Interviewer: The starting design is a 67-residue minibinder against a bacterial Rrf2 family transcriptional regulator.

The target is: MKLSAQEEYGIRCLITLANKGEDASMTIPEISEIEGMTPSHVAKILAILRRAGIVESTRGQAGGYKMARQPKDIVLKTILDPLGGQIFGPDFCERFMGGHEECVHEGNCNIRPLWTSIQAAVDAVTTRYTLEDIMQGRIEEPLVKVALQSPRN

The binder is: SRAAYEFYKRMLEIARDEGPKAFVKARFESNGDHDYSNLTEEDIQNINADMGLFYWEMYEKSKRELQ

Co-folded model of the target and the binder:
């Protein structure tokens, strides 16, 4: 299992914006140049993050985006979920119905417990850390062992 | 170059004549990106505002270089 491209680049864009400062804004071309991403890719990521309430547009025709919340208040899961990050989410069975209108196993699926267990393990990690923890390098190895014990805050 | 000038001019003409949605569509497709169906109207306005000034500056710069 690995992060999607959208999740990785989404976190990179967000860190770049957050490093500019709490009240500072950046435009799509500025972020595109720093991260080496196309402007359209940056635009899509910022749109997702804006709808999720993580960034906000600096109103009017001047453009630009800024952080809507402080990095210490942004839990990692709240970044990853809108960027497409759930292994098993509300629409999982809908995506894998195999051309049927409904999943043939919906009422008695022996596979679902596997995916919900994997998602729970991912959630145990992603709910534990904030954007600030990433920015400050506070996530230590081995992360799986730490996540399965007690929170270390 | 002539190609850069004509690209920026075309993008500005699309924004002027066809509006923000057409501008955003053209910009995405120039990157080979056809996946923009999830953009809301507010997203489109924000992107158009953010990039419109940049394209004006690039148009003016490329126009001077051709003189």
């Amino acid at each position: 299992m690995k992060l999607s491209a959208q999740e990785e680049y989404g976190i990179r864009c967000l860190i770049t914006l957050a490093n500019k400062g709490e009240d500072a804004s950046m435009t799509i071309p500025e972020i595109s140049e720093i991260e080496g991403m196309t402007p359209s890719h940056v635009a899509k990521i910022l749109a997702i993050l804006r709808r999720a309430g993580i960034v906000e547009s600096t109103r009017g025709q001047a453009g630009g985006y800024k952080m809507a919340r402080q990095p210490k208040d942004i839990v990692l899961k709240t970044i990853l979920d809108p960027l497409g990050g759930q292994i098993f989410g509300p629409d999982f069975c809908e995506r894998f119905m195999g051309g049927h209108e409904e999943c043939v196993h919906e009422g008695n699926c022996n596979i679902r417990p596997l995916w919900t267990s994997i998602q729970a393990a991912v959630d145990a990690v992603t709910t534990r850390y904030t954007l600030e923890d990433i920015m400050q390098g506070r996530i230590e190895e081995p992360l799986v062992k730490v996540a399965l014990q007690s929170p270390r805050n | 170059s002539r190609a850069a000038y004509e690209f920026y001019k075309r993008m500005l003409e699309i924004a002027r004549d066809e509006g923000p949605k057409a501008f955003v569509k053209a910009r995405f497709e120039s990157n080979g990106d056809h996946d923009y169906s999830n953009l809301t109207e507010e997203d489109i306005q924000n992107i158009n505002a953010d990039m419109g000034l940049f394209y004006w500056e690039m148009y003016e710069k490329s126009k001077r270089e051709l003189q």

How does it sit?

Designer: All structures and binding effects here are computed, not measured, and may be mistaken. The binder's second helix lies against target Pro39, Ser40, Ala43 and Lys44, and the following loop also reaches Lys44. Its third helix brings acidic side chains to target Arg50 and Arg51, and hydrophobic ones to Ile28 and Pro29.

Interviewer: Briefly, how does N31Q change binding?

Designer: It leaves predicted binding as is. In the second helix, Asn31 touches target Thr38 and hydrogen-bonds to Ser40. The longer glutamine touches Pro39 instead but still bonds to Ser40, apparently an even trade. Asn31 stays.

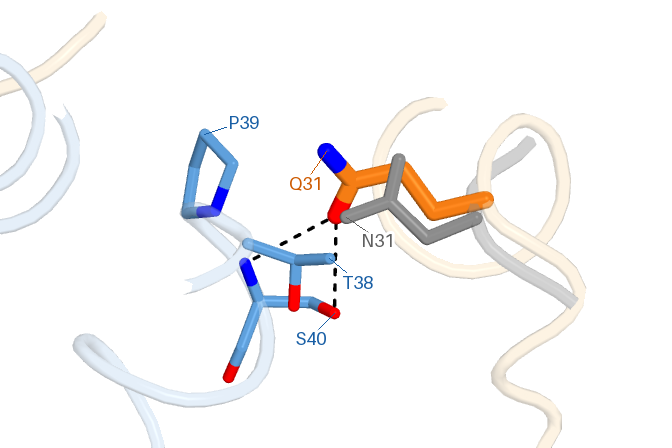
N31Q beside target Thr38, Pro39 and Ser40, with the old side chain gray, the new one orange and target residues blue. The close-ups each come from a single predicted structure, whose polar contacts are dashed; a bond that most other predictions lack is treated as absent in the text.

Interviewer: What does D50P mean for target engagement?

Designer: Weaker engagement is predicted. Asp50, in the third helix, hydrogen-bonds to the backbone of target Ile28 and Gly64. The mutant cannot be placed reliably, but proline cannot make those side-chain bonds and probably distorts the helix.

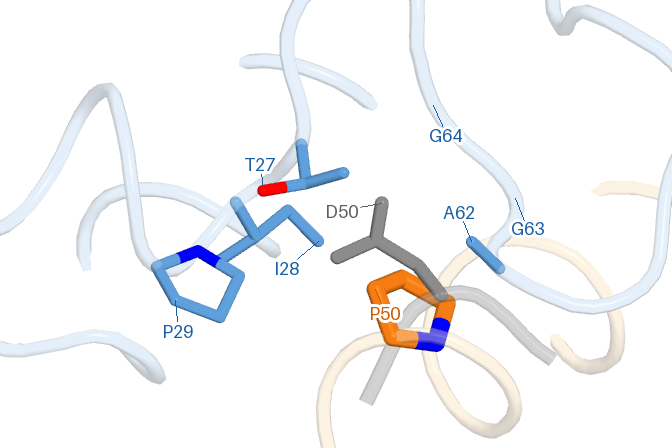
D50P near target Thr27, Ile28 and Gly64.

Interviewer: Does E42N+I47L impair binding?

Designer: Yes, predicted binding is impaired. In the third helix, Glu42 forms a salt bridge with target Arg50, while Ile47 fits against Ile28 and Ala43. Lost charge or altered shape could be responsible, but the mutant's placement is uncertain and neither mutation appears alone.

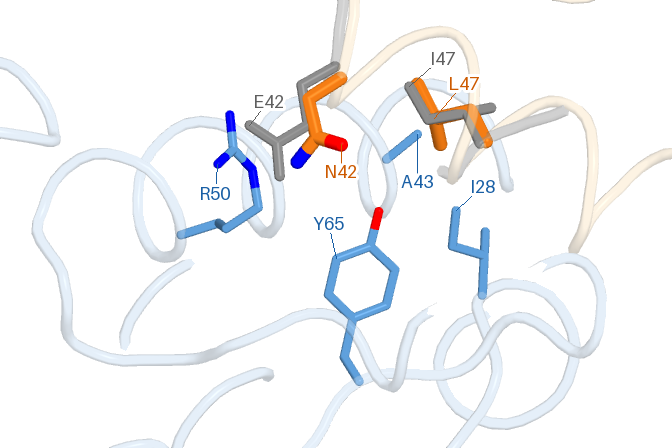
E42N+I47L laid onto the earlier design's pose, near target Ile28, Ala43 and Arg50.

Interviewer: How does L39F affect binding?

Designer: Computed binding stays about the same. Leu39, in the binder's loop, only grazes target Ala47 and Arg51, so it may contribute little. Where the phenylalanine would sit is unclear, and leucine stays.

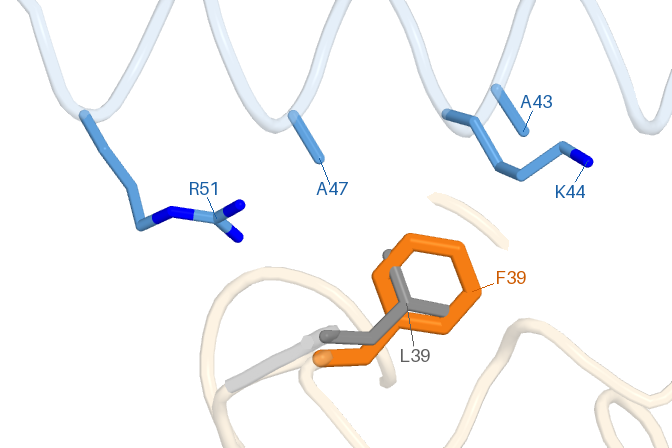
L39F near target Lys44, Ala47 and Arg51.

Interviewer: What do you predict for F54K?

Designer: Probably no change in engagement, so it is not adopted. Phe54, in the third helix, rests on target Pro29. The lysine mutant has no dependable placement, but the result suggests that the ring is dispensable here.

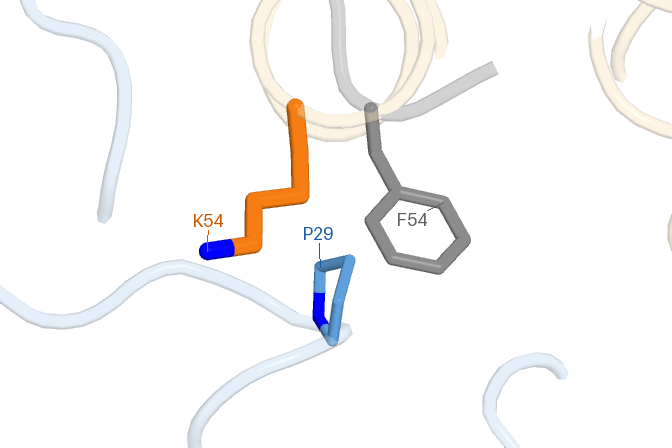
F54K beside target Pro29.

Interviewer: Does D43A impair binding?

Designer: Yes, it is expected to. Asp43, in the third helix, touches target Ala47 and forms salt bridges with Arg50 and Arg51. The mutant's arrangement is unresolved, but alanine cannot pair with either arginine, which likely explains the loss.

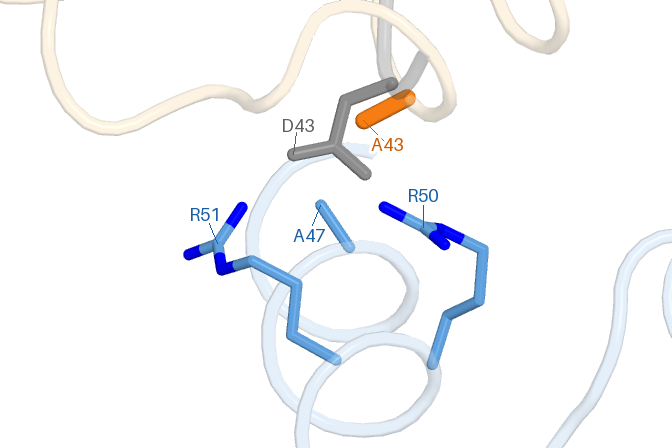
D43A laid onto the earlier design's pose, near target Ala47, Arg50 and Arg51.

Interviewer: What does F28I+L39M do?

Designer: It erodes predicted binding. Phe28, in the second helix, covers target Ser40, Ala43 and Lys44, whereas the binder's Leu39 is peripheral. Losing the ring is a plausible cause, but with paired mutations and no reliable placement, that remains a guess.

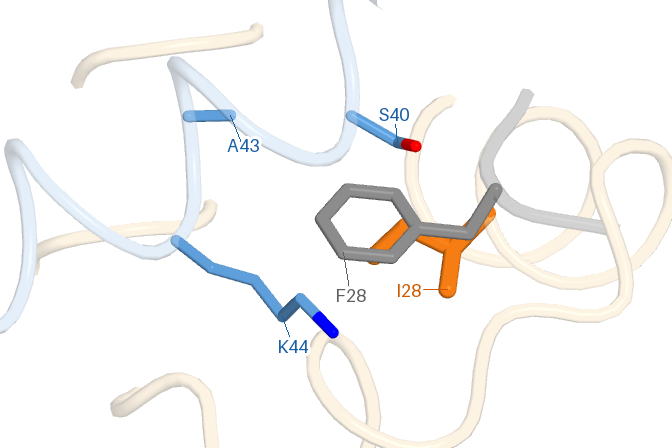
F28I laid onto the earlier design's pose, near target Ser40, Ala43 and Lys44.

Interviewer: What is the consequence of N46D for engagement?

Designer: Stronger engagement is predicted, making this the best design so far. Asn46, in the third helix, hydrogen-bonds to target Ser57. Aspartate keeps that bond and adds salt bridges to target Arg50 and Arg59. Adding charge without changing size seems to be one way to suit this basic patch.

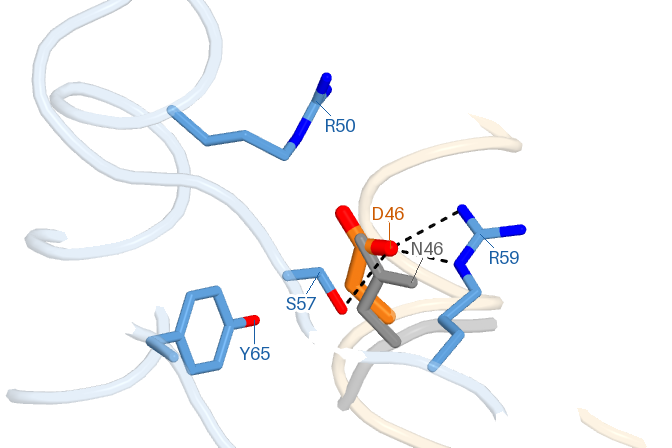
N46D among target Arg50, Ser57, Arg59 and Tyr65.

Interviewer: With Asp46 in place, does L53A impair binding?

Designer: No, it improves predicted binding and is carried forward. Leucine and alanine at this third-helix position both touch target Ala62, so the contacts don't explain the gain. A smaller side chain may sit more easily against that target loop.

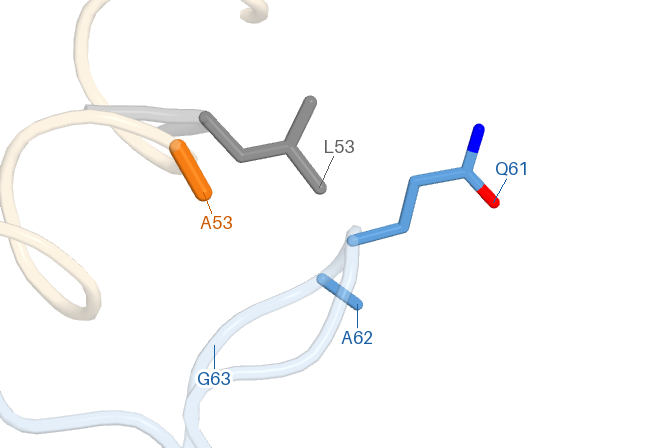
L53A beside target Gln61, Ala62 and Gly63.

Interviewer: How does D33T change binding?

Designer: It weakens modelled binding. Asp33, in the binder's loop, hydrogen-bonds to target Ser40 and forms a salt bridge with Lys44. Threonine merely brushes Ser40, and binder Phe28 loses its contact with Lys44, while Asp35 loses its backbone hydrogen bond there. The acid may help organize this patch.

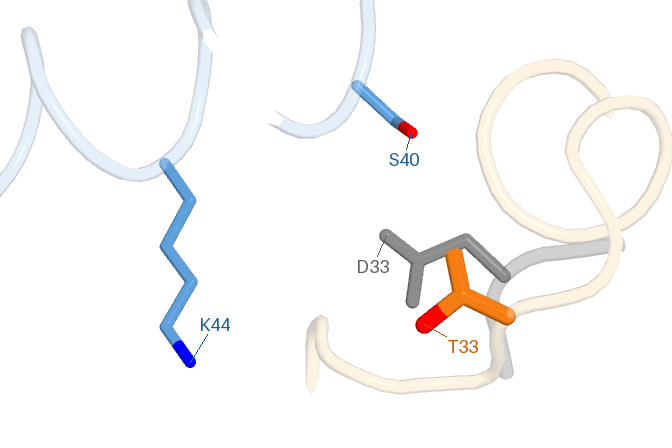
D33T near target Ser40 and Lys44.

Interviewer: What do you expect from D46Q?

Designer: Far weaker predicted engagement. Binder Asp46 links target Arg50, Ser57 and Arg59, and the glutamine mutant has no trustworthy placement. A longer, flexible side chain may fit poorly while offering nothing to replace the salt bridges.

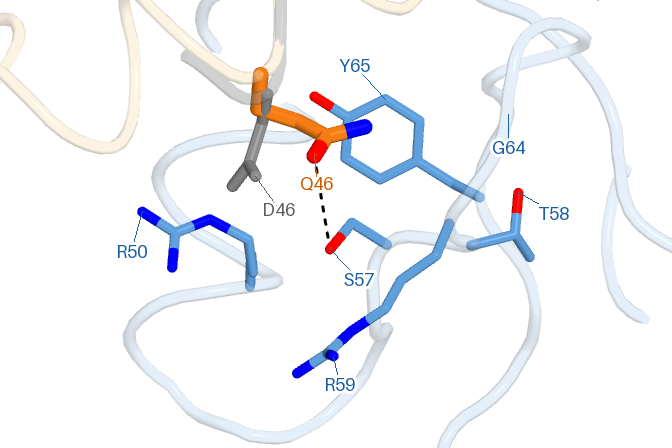
D46Q among target Arg50, Ser57, Arg59 and Tyr65.

Interviewer: Is binding impaired by T40W?

Designer: Yes, according to the prediction. Thr40, in the binder's loop, only skims target Arg50 and Arg51. Tryptophan lies against Arg51, and binder Asn38 gains a backbone hydrogen bond to that arginine. These added contacts don't explain the decline.

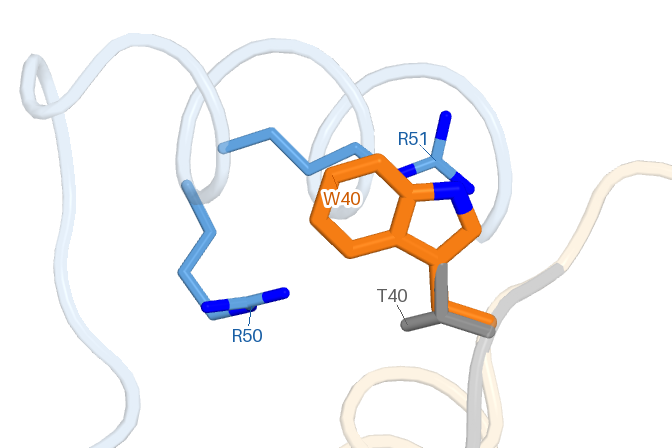
T40W beside target Arg50 and Arg51.

Interviewer: What does E57R do to binding?

Designer: It greatly boosts predicted binding and joins the best design so far. Glu57, in the third helix, has no stable target contact. Arginine forms a salt bridge with target Glu30 and a hydrogen bond to the backbone of Ala62. Binder Met51 also gains contact with target Pro29, and binder Phe54 with Thr27 and Glu30. Reversing the charge plausibly turns repulsion into attraction.

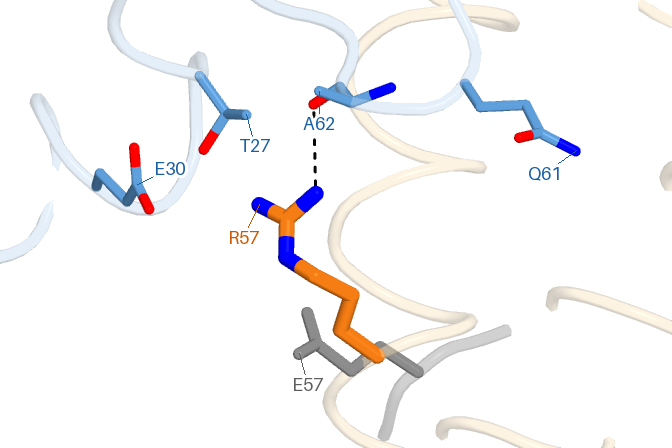
E57R near target Thr27, Glu30 and Ala62.

Interviewer: What is your prediction for F28W?

Designer: Much weaker engagement is expected. Tryptophan keeps the phenylalanine's contacts with target Ser40 and Ala43 but loses Lys44. Binder Asn31 also loses contacts with target Ser40, and Met51 with target Pro39, suggesting that the larger ring unsettles the surrounding interface.

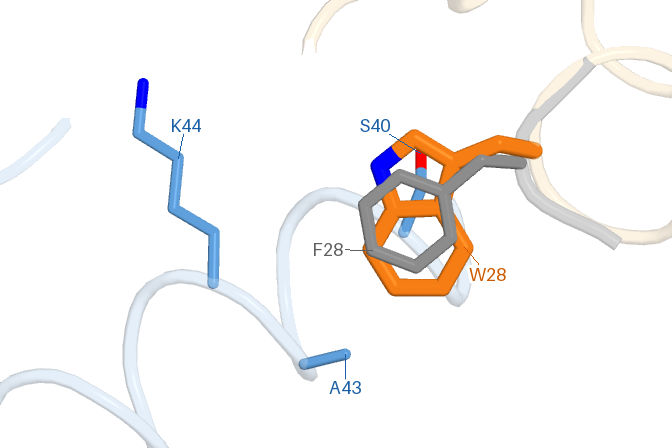
F28W against target Ser40, Ala43 and Lys44.

Interviewer: Does R27F+W56R impair binding?

Designer: No, predicted binding improves, and both mutations are kept. In the second helix, Arg27 touches only target Pro39, while phenylalanine also covers Ser40 and Ala43. In the third, Trp56 has no lasting contact, and arginine just grazes target Gln61. The broader packing may help, but neither mutation can be credited separately.

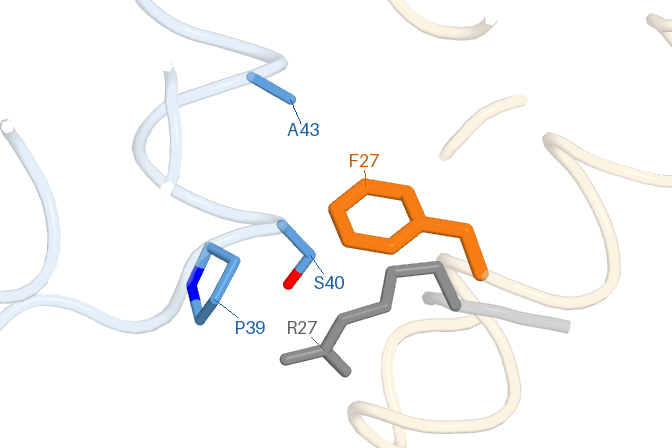
R27F against target Pro39, Ser40 and Ala43.

Interviewer: How does D46Y alter binding?

Designer: Predicted binding is about unchanged, so Asp46 stays. Tyrosine gives up the salt bridges to target Arg50 and Arg59 and the hydrogen bond to Ser57, and instead rests against Arg50 and Ser57. Ring packing may compensate in a way glutamine cannot, so charge is evidently not the only option.

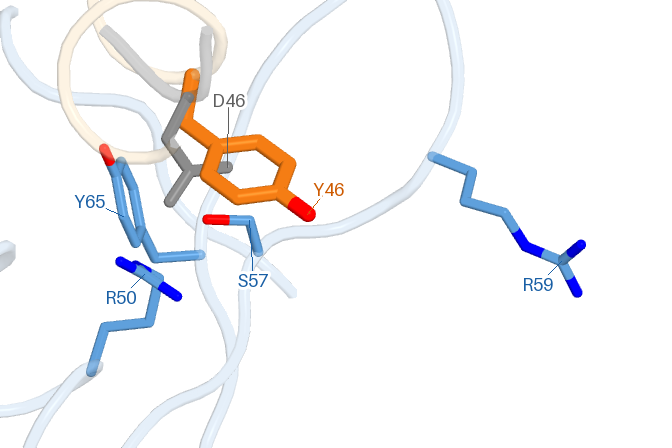
D46Y among target Arg50, Ser57, Arg59 and Tyr65.

Interviewer: Which design ranks best overall?

Designer: The one carrying R27F+N46D+L53A+W56R+E57R. It is predicted to bind far better than the start, with a confidently modelled interface.

Its sequence is: SRAAYEFYKRMLEIARDEGPKAFVKAFFESNGDHDYSNLTEEDIQDINADMGAFYRRMYEKSKRELQ

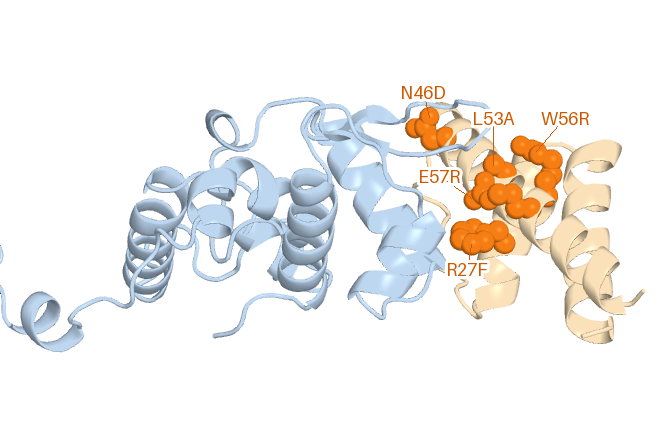
The final complex, with the target pale blue, the binder pale orange and side chains that differ from the start as orange spheres.

Interviewer: What does this target want from a binder?

Designer: The predictions favor acids facing the target's basic residues: binder Asp33 at Lys44, and Asp43 at Arg50 and Arg51. Binder position 46 does well with aspartate or tyrosine, and Asp50 supplies hydrogen bonds to the target's backbone. Position 57 favors arginine, probably because target Glu30 is nearby, although that salt bridge is not among the final design's modelled contacts.

For packing, they favor phenylalanine at binder position 28 and a small alanine at 53. Phe27, Glu42 and Ile47 also sit in the interface, but their support comes only from paired mutations. Positions 31, 39 and 54 tolerate the single replacements tried.

They argue against proline at 50, glutamine at 46, removing the acid at 33 or 43, and tryptophan at 28 or 40, even where the extra bulk adds a contact.